# Fitting a nanobody to a helical surface of YgiN

The site on the Actinomycetes quinol monooxygenase YgiN poses a problem of mixed chemistry. Its helices expose nonpolar side chains beside histidines and charges of both signs, so a binder must cover the greasy patches without burying polar groups that lack a partner. Every structure and binding outcome here comes from computation, not experiment.

Target sequence: MTLCHPPLTGAEIAIIGQGVIDESRRADLMERLEVLRRIAADEPGTLAWQWYCDLKDPSVLCVYELYSDREALDLHREHVLHLLPGVGECFSTPIAPRRVRPMASRA

Starting nanobody: QVQLVESGGGVVQPGRSLRLSCAASGSISNLILMGWYRQAPGKQRELVASIVVDGSLTNYADSVKGRFTISRDNSKNTMYLQMNSLKPEDTAVYYCYALQRVRVGPDSRRIASYWGQGTQVTVSS

In silico complex, binder last:
């Protein structure tokens, strides 16, 4: 089975990143992530919004987010920017997000 | 629709305190969060502090931690920002912000955001 994301419009933007949780703040982080999840669930241009634990190290949190276009990403950021400092305080190694787009299968 | 009205801005000397208020009115059910942003001339708008309506979670910009305190009075639908040990760098227009989950159809919801008109805070000798 090939797990390949098909070419889309080309306007999609994904966010990939990871950070290391400050374990003394894990409960606080989980509460904050639930607020973020509920916001993302009600944003029409947010196509995917998921956070994962690393299989080998449960203190490593990984993020995957997918937006239909730049406007959708910017709107999501506007909605959650006010929450990000509190989320950031819950990490001993901050998330270093990377913006990426689907790999084009042709030019 | 949610209306936000700020008050409490003014001119103060460095080291002094101010308390900003933001009253929310209108269709204010399902507010998720309220917060304060500020914008100095020629600079981008930046977060100052925020508070989650359904809990005690607060968020602060690094530049104001330990000096500013955000709080909310649920009975008055009013948010406050206590600003202590004010510095000239705190000079800006301060905007109230609110985030609301709104119903747009029988099984459809979305996020709406609202901004106040702003209140000037000036910290100078």
């Amino acid at each position: 089975m090939t797990l390949c994301h098909p070419p889309l419009t080309g306007a999609e933007i994904a966010i990939i990143g990871q950070g290391v949780i400050d374990e003394s703040r894990r409960a606080d982080l989980m509460e904050r992530l639930e607020v973020l999840r509920r916001i993302a669930a009600d944003e029409p241009g947010t196509l995917a919004w998921q956070w994962y634990c690393d299989l080998k190290d449960p203190s490593v949190l990984c993020v995957y987010e997918l937006y239909s276009d730049r406007e959708a990403l910017d709107l999501h950021r506007e909605h959650v920017l006010h929450l990000l400092p509190g989320v950031g305080e819950c990490f001993s190694t901050p998330i270093a997000p990377r913006r990426v787009r689907p790999m084009a299968s042709r030019a | 629709q949610v209306q936000l009205v700020e008050s409490g801005g003014g001119v103060v000397q460095p080291g002094r305190s101010l308390r900003l208020s933001c009253a929310a009115s209108g269709s204010i059910s399902n507010l998720i969060l309220m917060g304060w942003y500020r914008q100095a001339p020629g600079k981008q708008r930046e977060l100052v502090a925020s508070i989650v309506v359904d809990g005690s979670l607060t968020n602060y910009a690094d530049s104001v931690k330990g000096r500013f305190t955000i709080s909310r009075d649920n009975s008055k639908n009013t948010m406050y920002l206590q600003m202590n040990s004010l510095k000239p760098e705190d000079t800006a227009v301060y905007y109230c912000y609110a985030l609301q989950r709104v119903r747009v159809g029988p099984d459809s919801r979305r996020i709406a955001s609202y901004w106040g008109q702003g209140t000037q805070v000036t910290v100078s000798s």

Numbering is sequential along each chain, with no antibody scheme applied. In the starting model, the nanobody's L33, Y37, L47, S50 and Y97 gather around target H82. CDR2 meets target E31 and R32, while CDR3 reaches target R38, I39, D42 and H79. Each variant is made from, and compared with, the best design so far, called the working design.

1. N59L/I111H is predicted to bind far more weakly. Binder N59 hydrogen-bonds to target R32 and the backbone of G86, which a leucine side chain cannot do. Binder I111 rests against target I39, D42 and H79, where histidine would bring a polar ring. The variant has no reliable pose, and either replacement could be responsible.

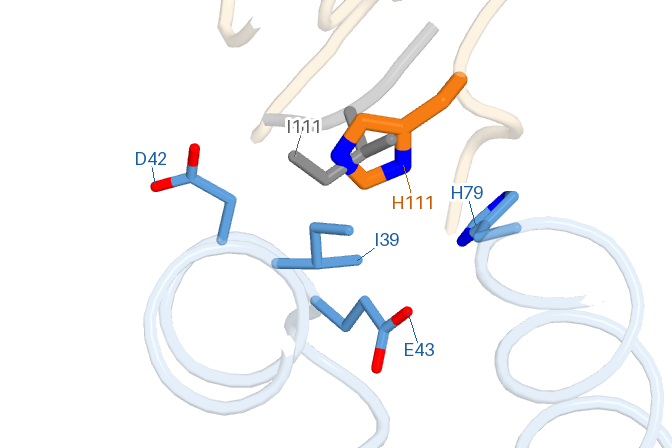
I111H beside target I39, D42 and H79, with the old side chain gray, the new one orange and target residues blue. Each close-up shows one of several predicted models, with close polar atoms joined by dashes; the description keeps to bonds found in a majority of the models.

2. N59Q/R109T is also expected to be a much weaker binder. Glutamine lengthens the amide side chain facing target R32, and threonine removes a positive CDR3 residue that lies against target D42. The complex cannot be modelled with confidence, so new contacts are unknown.

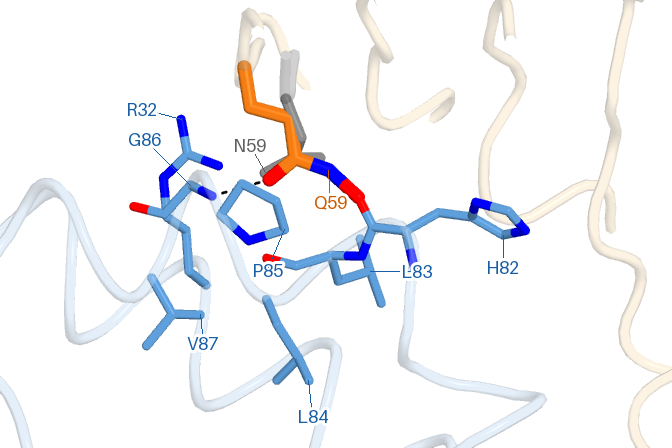
N59Q near target R32, L83 and G86.

3. T58L/N59Q is predicted to strengthen binding and becomes the working design. Binder position 58 keeps its backbone hydrogen bond to target R32. Q59 gives up the asparagine's hydrogen bonds and lies against target L83 and G86, while binder R101 gains a bond to the backbone of target R38. Neither replacement can be credited alone, but glutamine is tolerated here, which casts suspicion on R109T in variant 2.

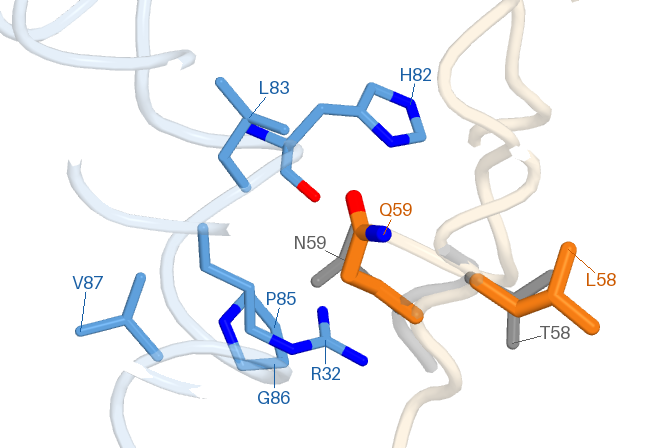
T58L/N59Q with target R32, L83 and G86.

4. With L33D/L58F, predicted affinity falls. Binder L33 covers target H82 and L83, whereas aspartate contacts and hydrogen-bonds to H82 but loses L83. F58 retains the backbone bond to target R32. Trading nonpolar packing for a partly buried charge is a plausible cost, though the phenylalanine may contribute.

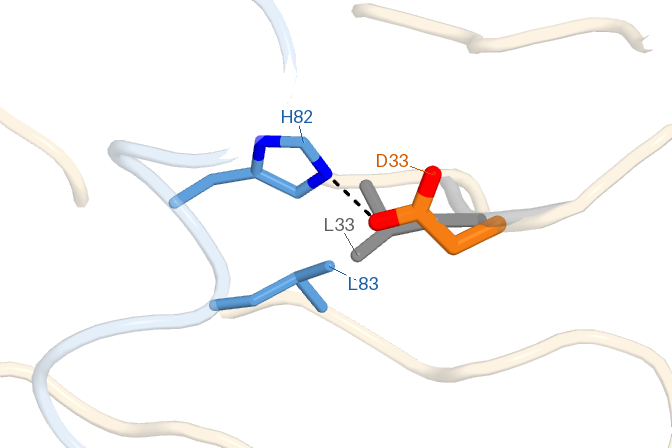
L33D next to target H82 and L83.

5. G55S is predicted to bind more tightly and is carried forward. This CDR2 glycine has no stable contact, and serine only grazes target E31. So little contact hardly explains the gain; serine may instead restrict the loop's flexibility.

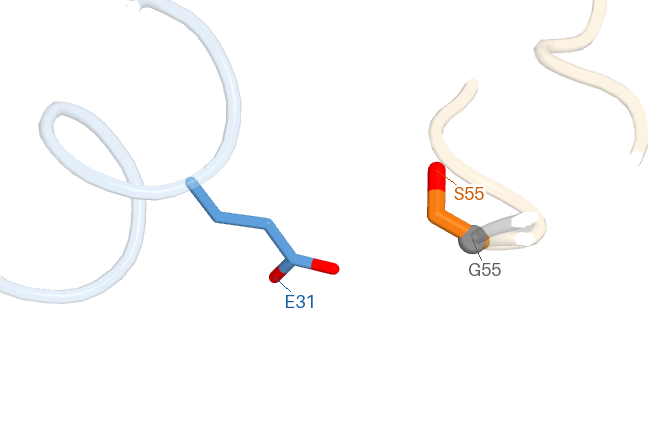
G55S and target E31.

6. R101D/R110H is predicted to weaken binding. Binder R101 forms a salt bridge with target D42 and hydrogen-bonds to the backbone of R38. Aspartate loses both and sets a negative charge beside D42, which probably outweighs any relief of repulsion from R38. Binder position 110 also trades packing against target P44 for a glancing contact with D42.

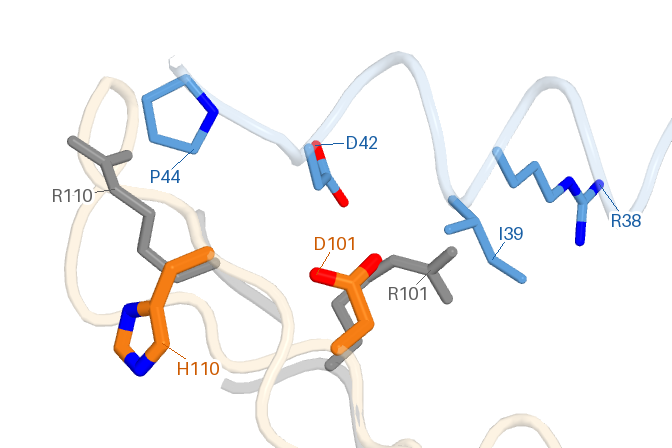
R101D/R110H near target R38, D42 and P44.

7. L58E leaves predicted affinity essentially unchanged, and the working design keeps leucine. The hydrogen bond to target R32 comes from the binder's backbone and survives, although some neighboring contacts rearrange. Such indifference to a new charge suggests that this side chain contributes little.

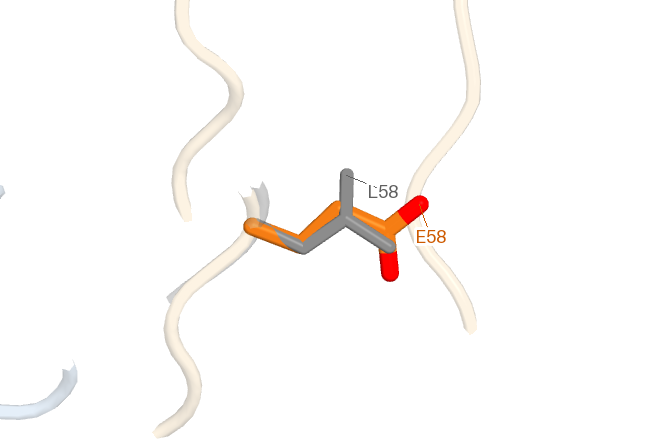
L58E, with no target residue near enough to draw.

8. S50R/L57T sharply lowers predicted affinity. The small binder S50 hydrogen-bonds to the backbone of target H82, and binder L57 lies along target E31 and R32. No dependable pose emerges. Arginine may crowd the first site, and threonine may be too short to cover the second.

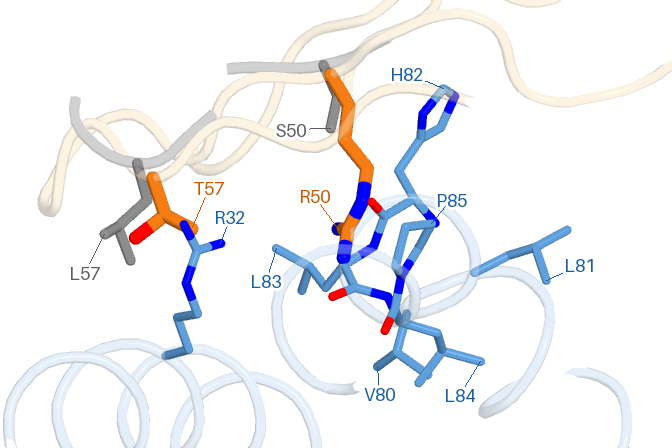
S50R/L57T laid onto the earlier design's pose, with target R32 and H82.

9. S50Y/L57D is likewise predicted to bind far more weakly, again without a trustworthy pose. Tyrosine would put a large ring where serine meets target H82, and aspartate would bring a like charge toward target E31. Either could account for the loss.

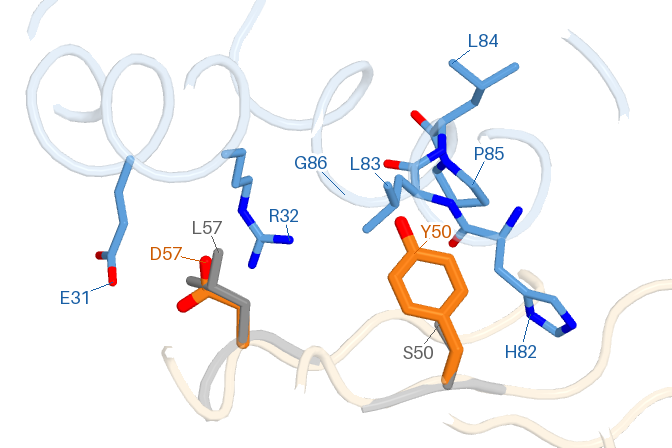
S50Y/L57D superimposed on the earlier design's pose, with target E31, R32 and H82.

10. S50H/R101P is expected to be a much weaker binder. H50 touches target L83 but lacks serine's bond to the H82 backbone. P101 still meets target D42, with neither the salt bridge nor the bond to R38. Polar anchors disappear at two sites together, so their costs cannot be separated.

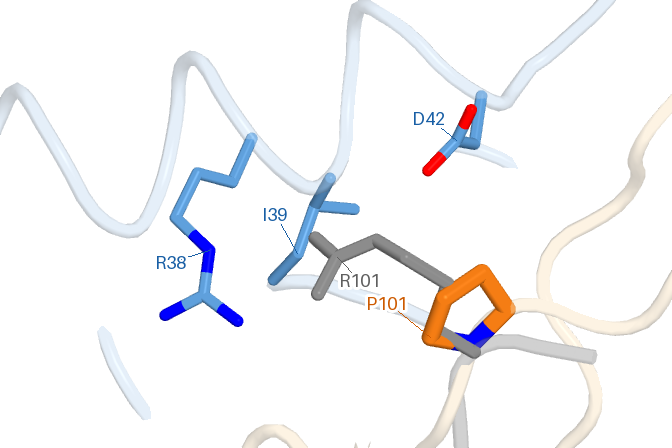
R101P beside target R38, I39 and D42.

11. L57N is predicted to weaken binding greatly. Asparagine keeps contact with target R32 but loses E31, and binder S50 no longer bonds to the backbone of target H82. Leucine probably suits this spot because even charged side chains have hydrocarbon stems to pack against. Its removal may also have contributed in variants 8 and 9.

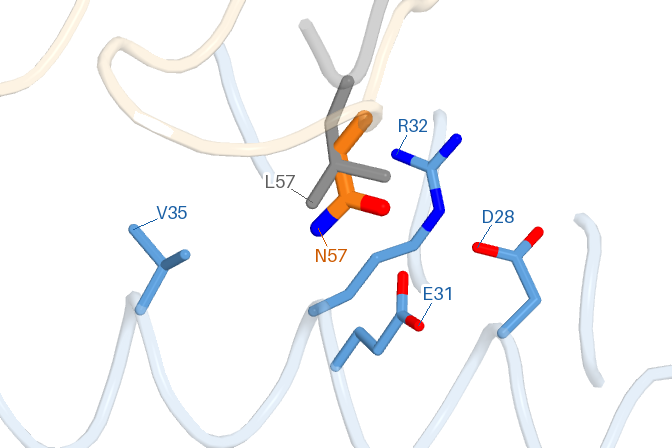
L57N among target D28, E31, R32 and V35.

12. With I32Y/G35S, predicted affinity falls steeply. Tyrosine keeps isoleucine's contact with target I39 and adds hydrogen bonds to D42 and the R38 backbone, while S35 loses glycine's faint contact with target H82. The bond from binder S50 to H82 also disappears. The larger residues may disturb how the nanobody sits, at a cost that new hydrogen bonds do not repay.

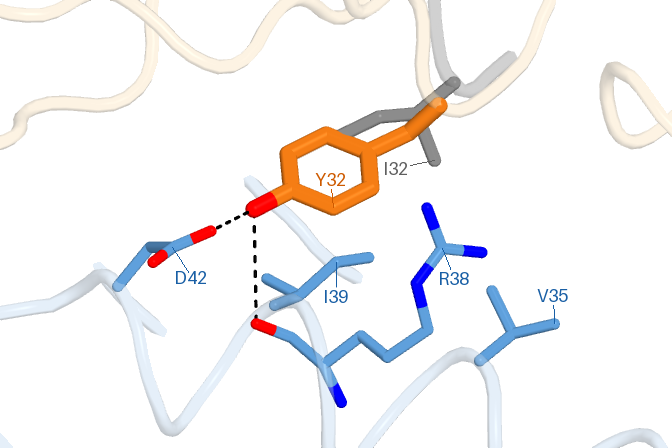
I32Y with target R38, I39 and D42.

13. L58T/Y97L is predicted to bind more tightly, and both replacements enter the working design. Position 58 returns to threonine with its backbone bond intact, and L97 lies against target H82 as tyrosine did. Binder Y37 gains a hydrogen bond to H82, L99 gains packing against it, and Q59 bonds to target R32. The smaller leucine may let its neighbors close around the histidine, although its effect is not isolated.

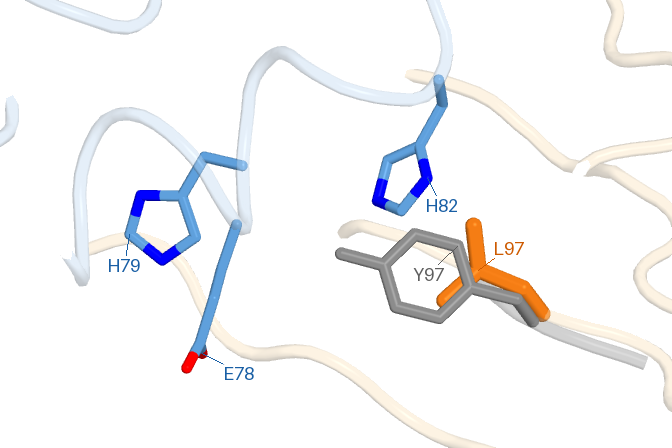
Y97L near target E78, H79 and H82.

14. L57T is expected to be a far weaker binder and yields no reliable pose. Threonine is shorter and more polar than the leucine spanning target E31 and R32. Together with L57N, this suggests that the position needs nonpolar reach. It also means that variant 8 says little about S50R itself.

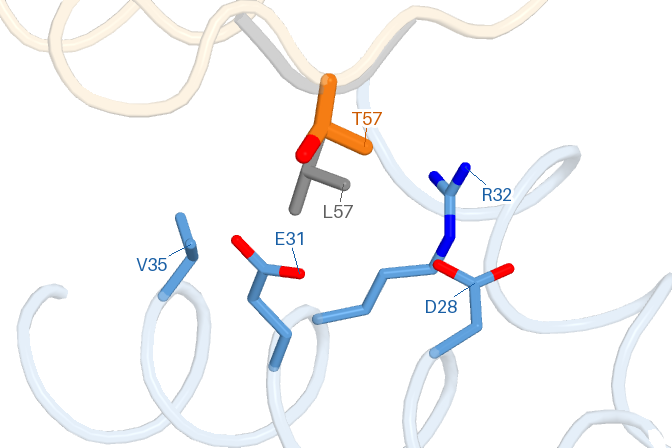
L57T laid onto the earlier design's pose, with target E31, R32 and V35.

15. L99A/I111T brings a large drop in predicted affinity. Alanine loses leucine's contacts with target H79 and H82. Threonine hydrogen-bonds to the H79 backbone but gives up isoleucine's packing against target I39 and D42. The pose shifts, and binder I32, Y37 and L47 lose packing too, suggesting that these CDR3 side chains help brace the wider interface.

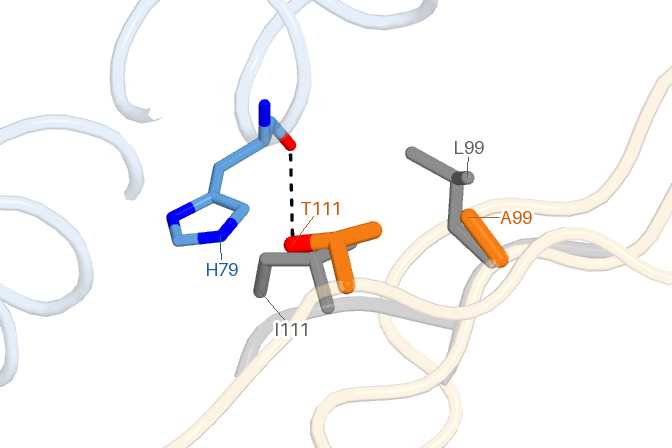
L99A/I111T by target H79, with the old binder laid onto the new pose.

16. S50T/S55A is predicted to bind more weakly. Threonine only brushes target H82 and loses the backbone hydrogen bond despite keeping a hydroxyl. A55 grazes target E31 much as serine does. The added methyl group may fit poorly at position 50, but losing the serine favored in variant 5 could also matter.

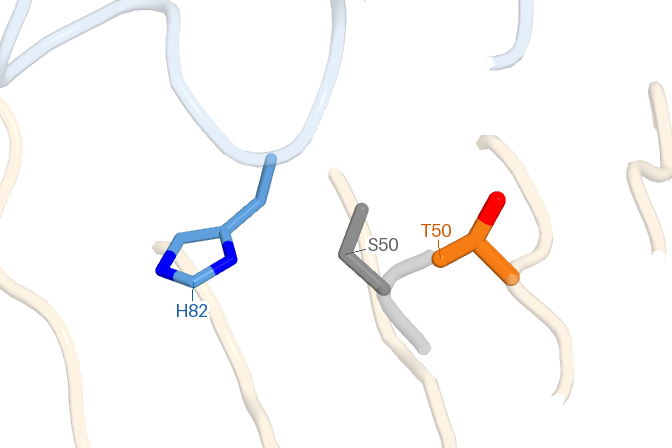
S50T and target H82.

17. L97Y/I111L lowers predicted affinity. Y97 still meets target H82, and L111 keeps isoleucine's partners while adding target E43. However, binder L99 loses H82 and binder R101 loses its bond to the target R38 backbone. This fits a benefit from leucine at 97, though the altered branching at 111 may share the blame.

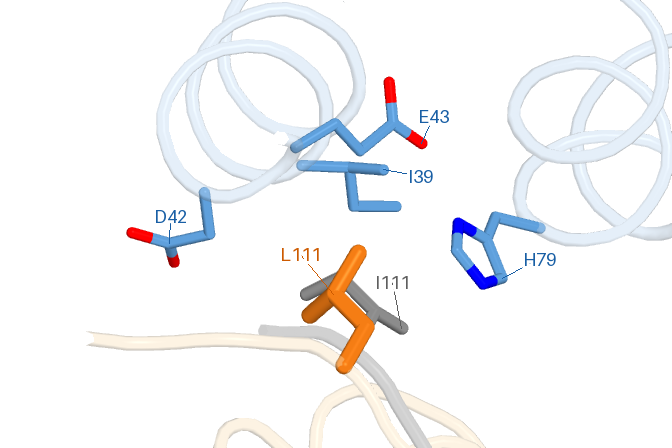
I111L among target I39, D42, E43 and H79.

18. I111H is predicted to weaken binding severely. Histidine adds hydrogen bonds to target H79 but loses contact with D42. Farther away, binder S50 and Q59 lose their bonds to target H82 and R32, respectively. Isoleucine's nonpolar shape appears to seat the nanobody better, and this replacement may help explain variant 1.

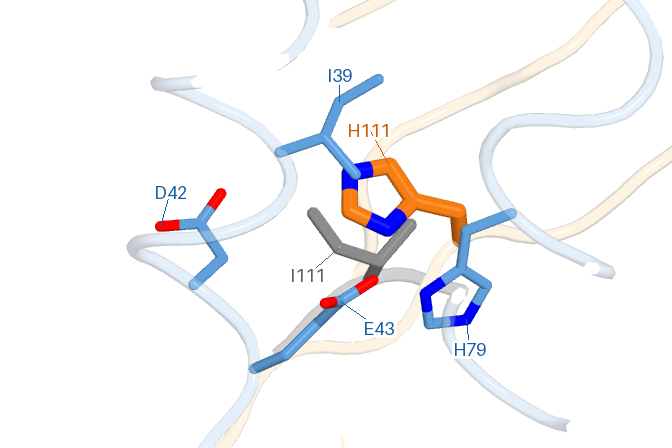
I111H with target I39, D42, E43 and H79.

The best design overall is variant 13. It differs from the start by G55S/N59Q/Y97L and is predicted to bind far more tightly.

Final sequence: QVQLVESGGGVVQPGRSLRLSCAASGSISNLILMGWYRQAPGKQRELVASIVVDSSLTQYADSVKGRFTISRDNSKNTMYLQMNSLKPEDTAVYYCLALQRVRVGPDSRRIASYWGQGTQVTVSS

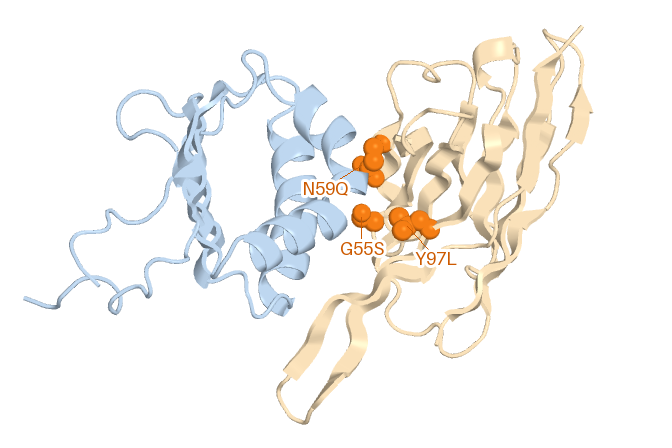
The final complex, with the target pale blue, the binder pale orange and side chains that differ from the start as orange spheres.

The predictions favor a binder that closely surrounds target H82. Binder leucines 33, 47, 97 and 99 supply packing, Y37 adds a hydrogen bond, and a small serine at 50 reaches the histidine's backbone. Every variant that loses this serine bond is predicted to bind more weakly, although position 50 is never changed alone.

Toward target E31 and R32, the models prefer leucine at binder position 57 and serine at 55, accommodate glutamine at 59, and allow variety at 58, which bonds through its backbone. Toward target I39, D42 and H79, they favor isoleucines at binder positions 32 and 111, with arginines at 101 and probably 109 facing the aspartate.

The predictions argue against short polar residues at binder position 57, extra bulk at 50, negative charge at 33 or 101, and shrinking 99 and 111 together. They also warn against exchanging a well-fitted nonpolar side chain for new hydrogen bonds, a trade that accompanies weaker predicted binding at positions 32, 33 and 111.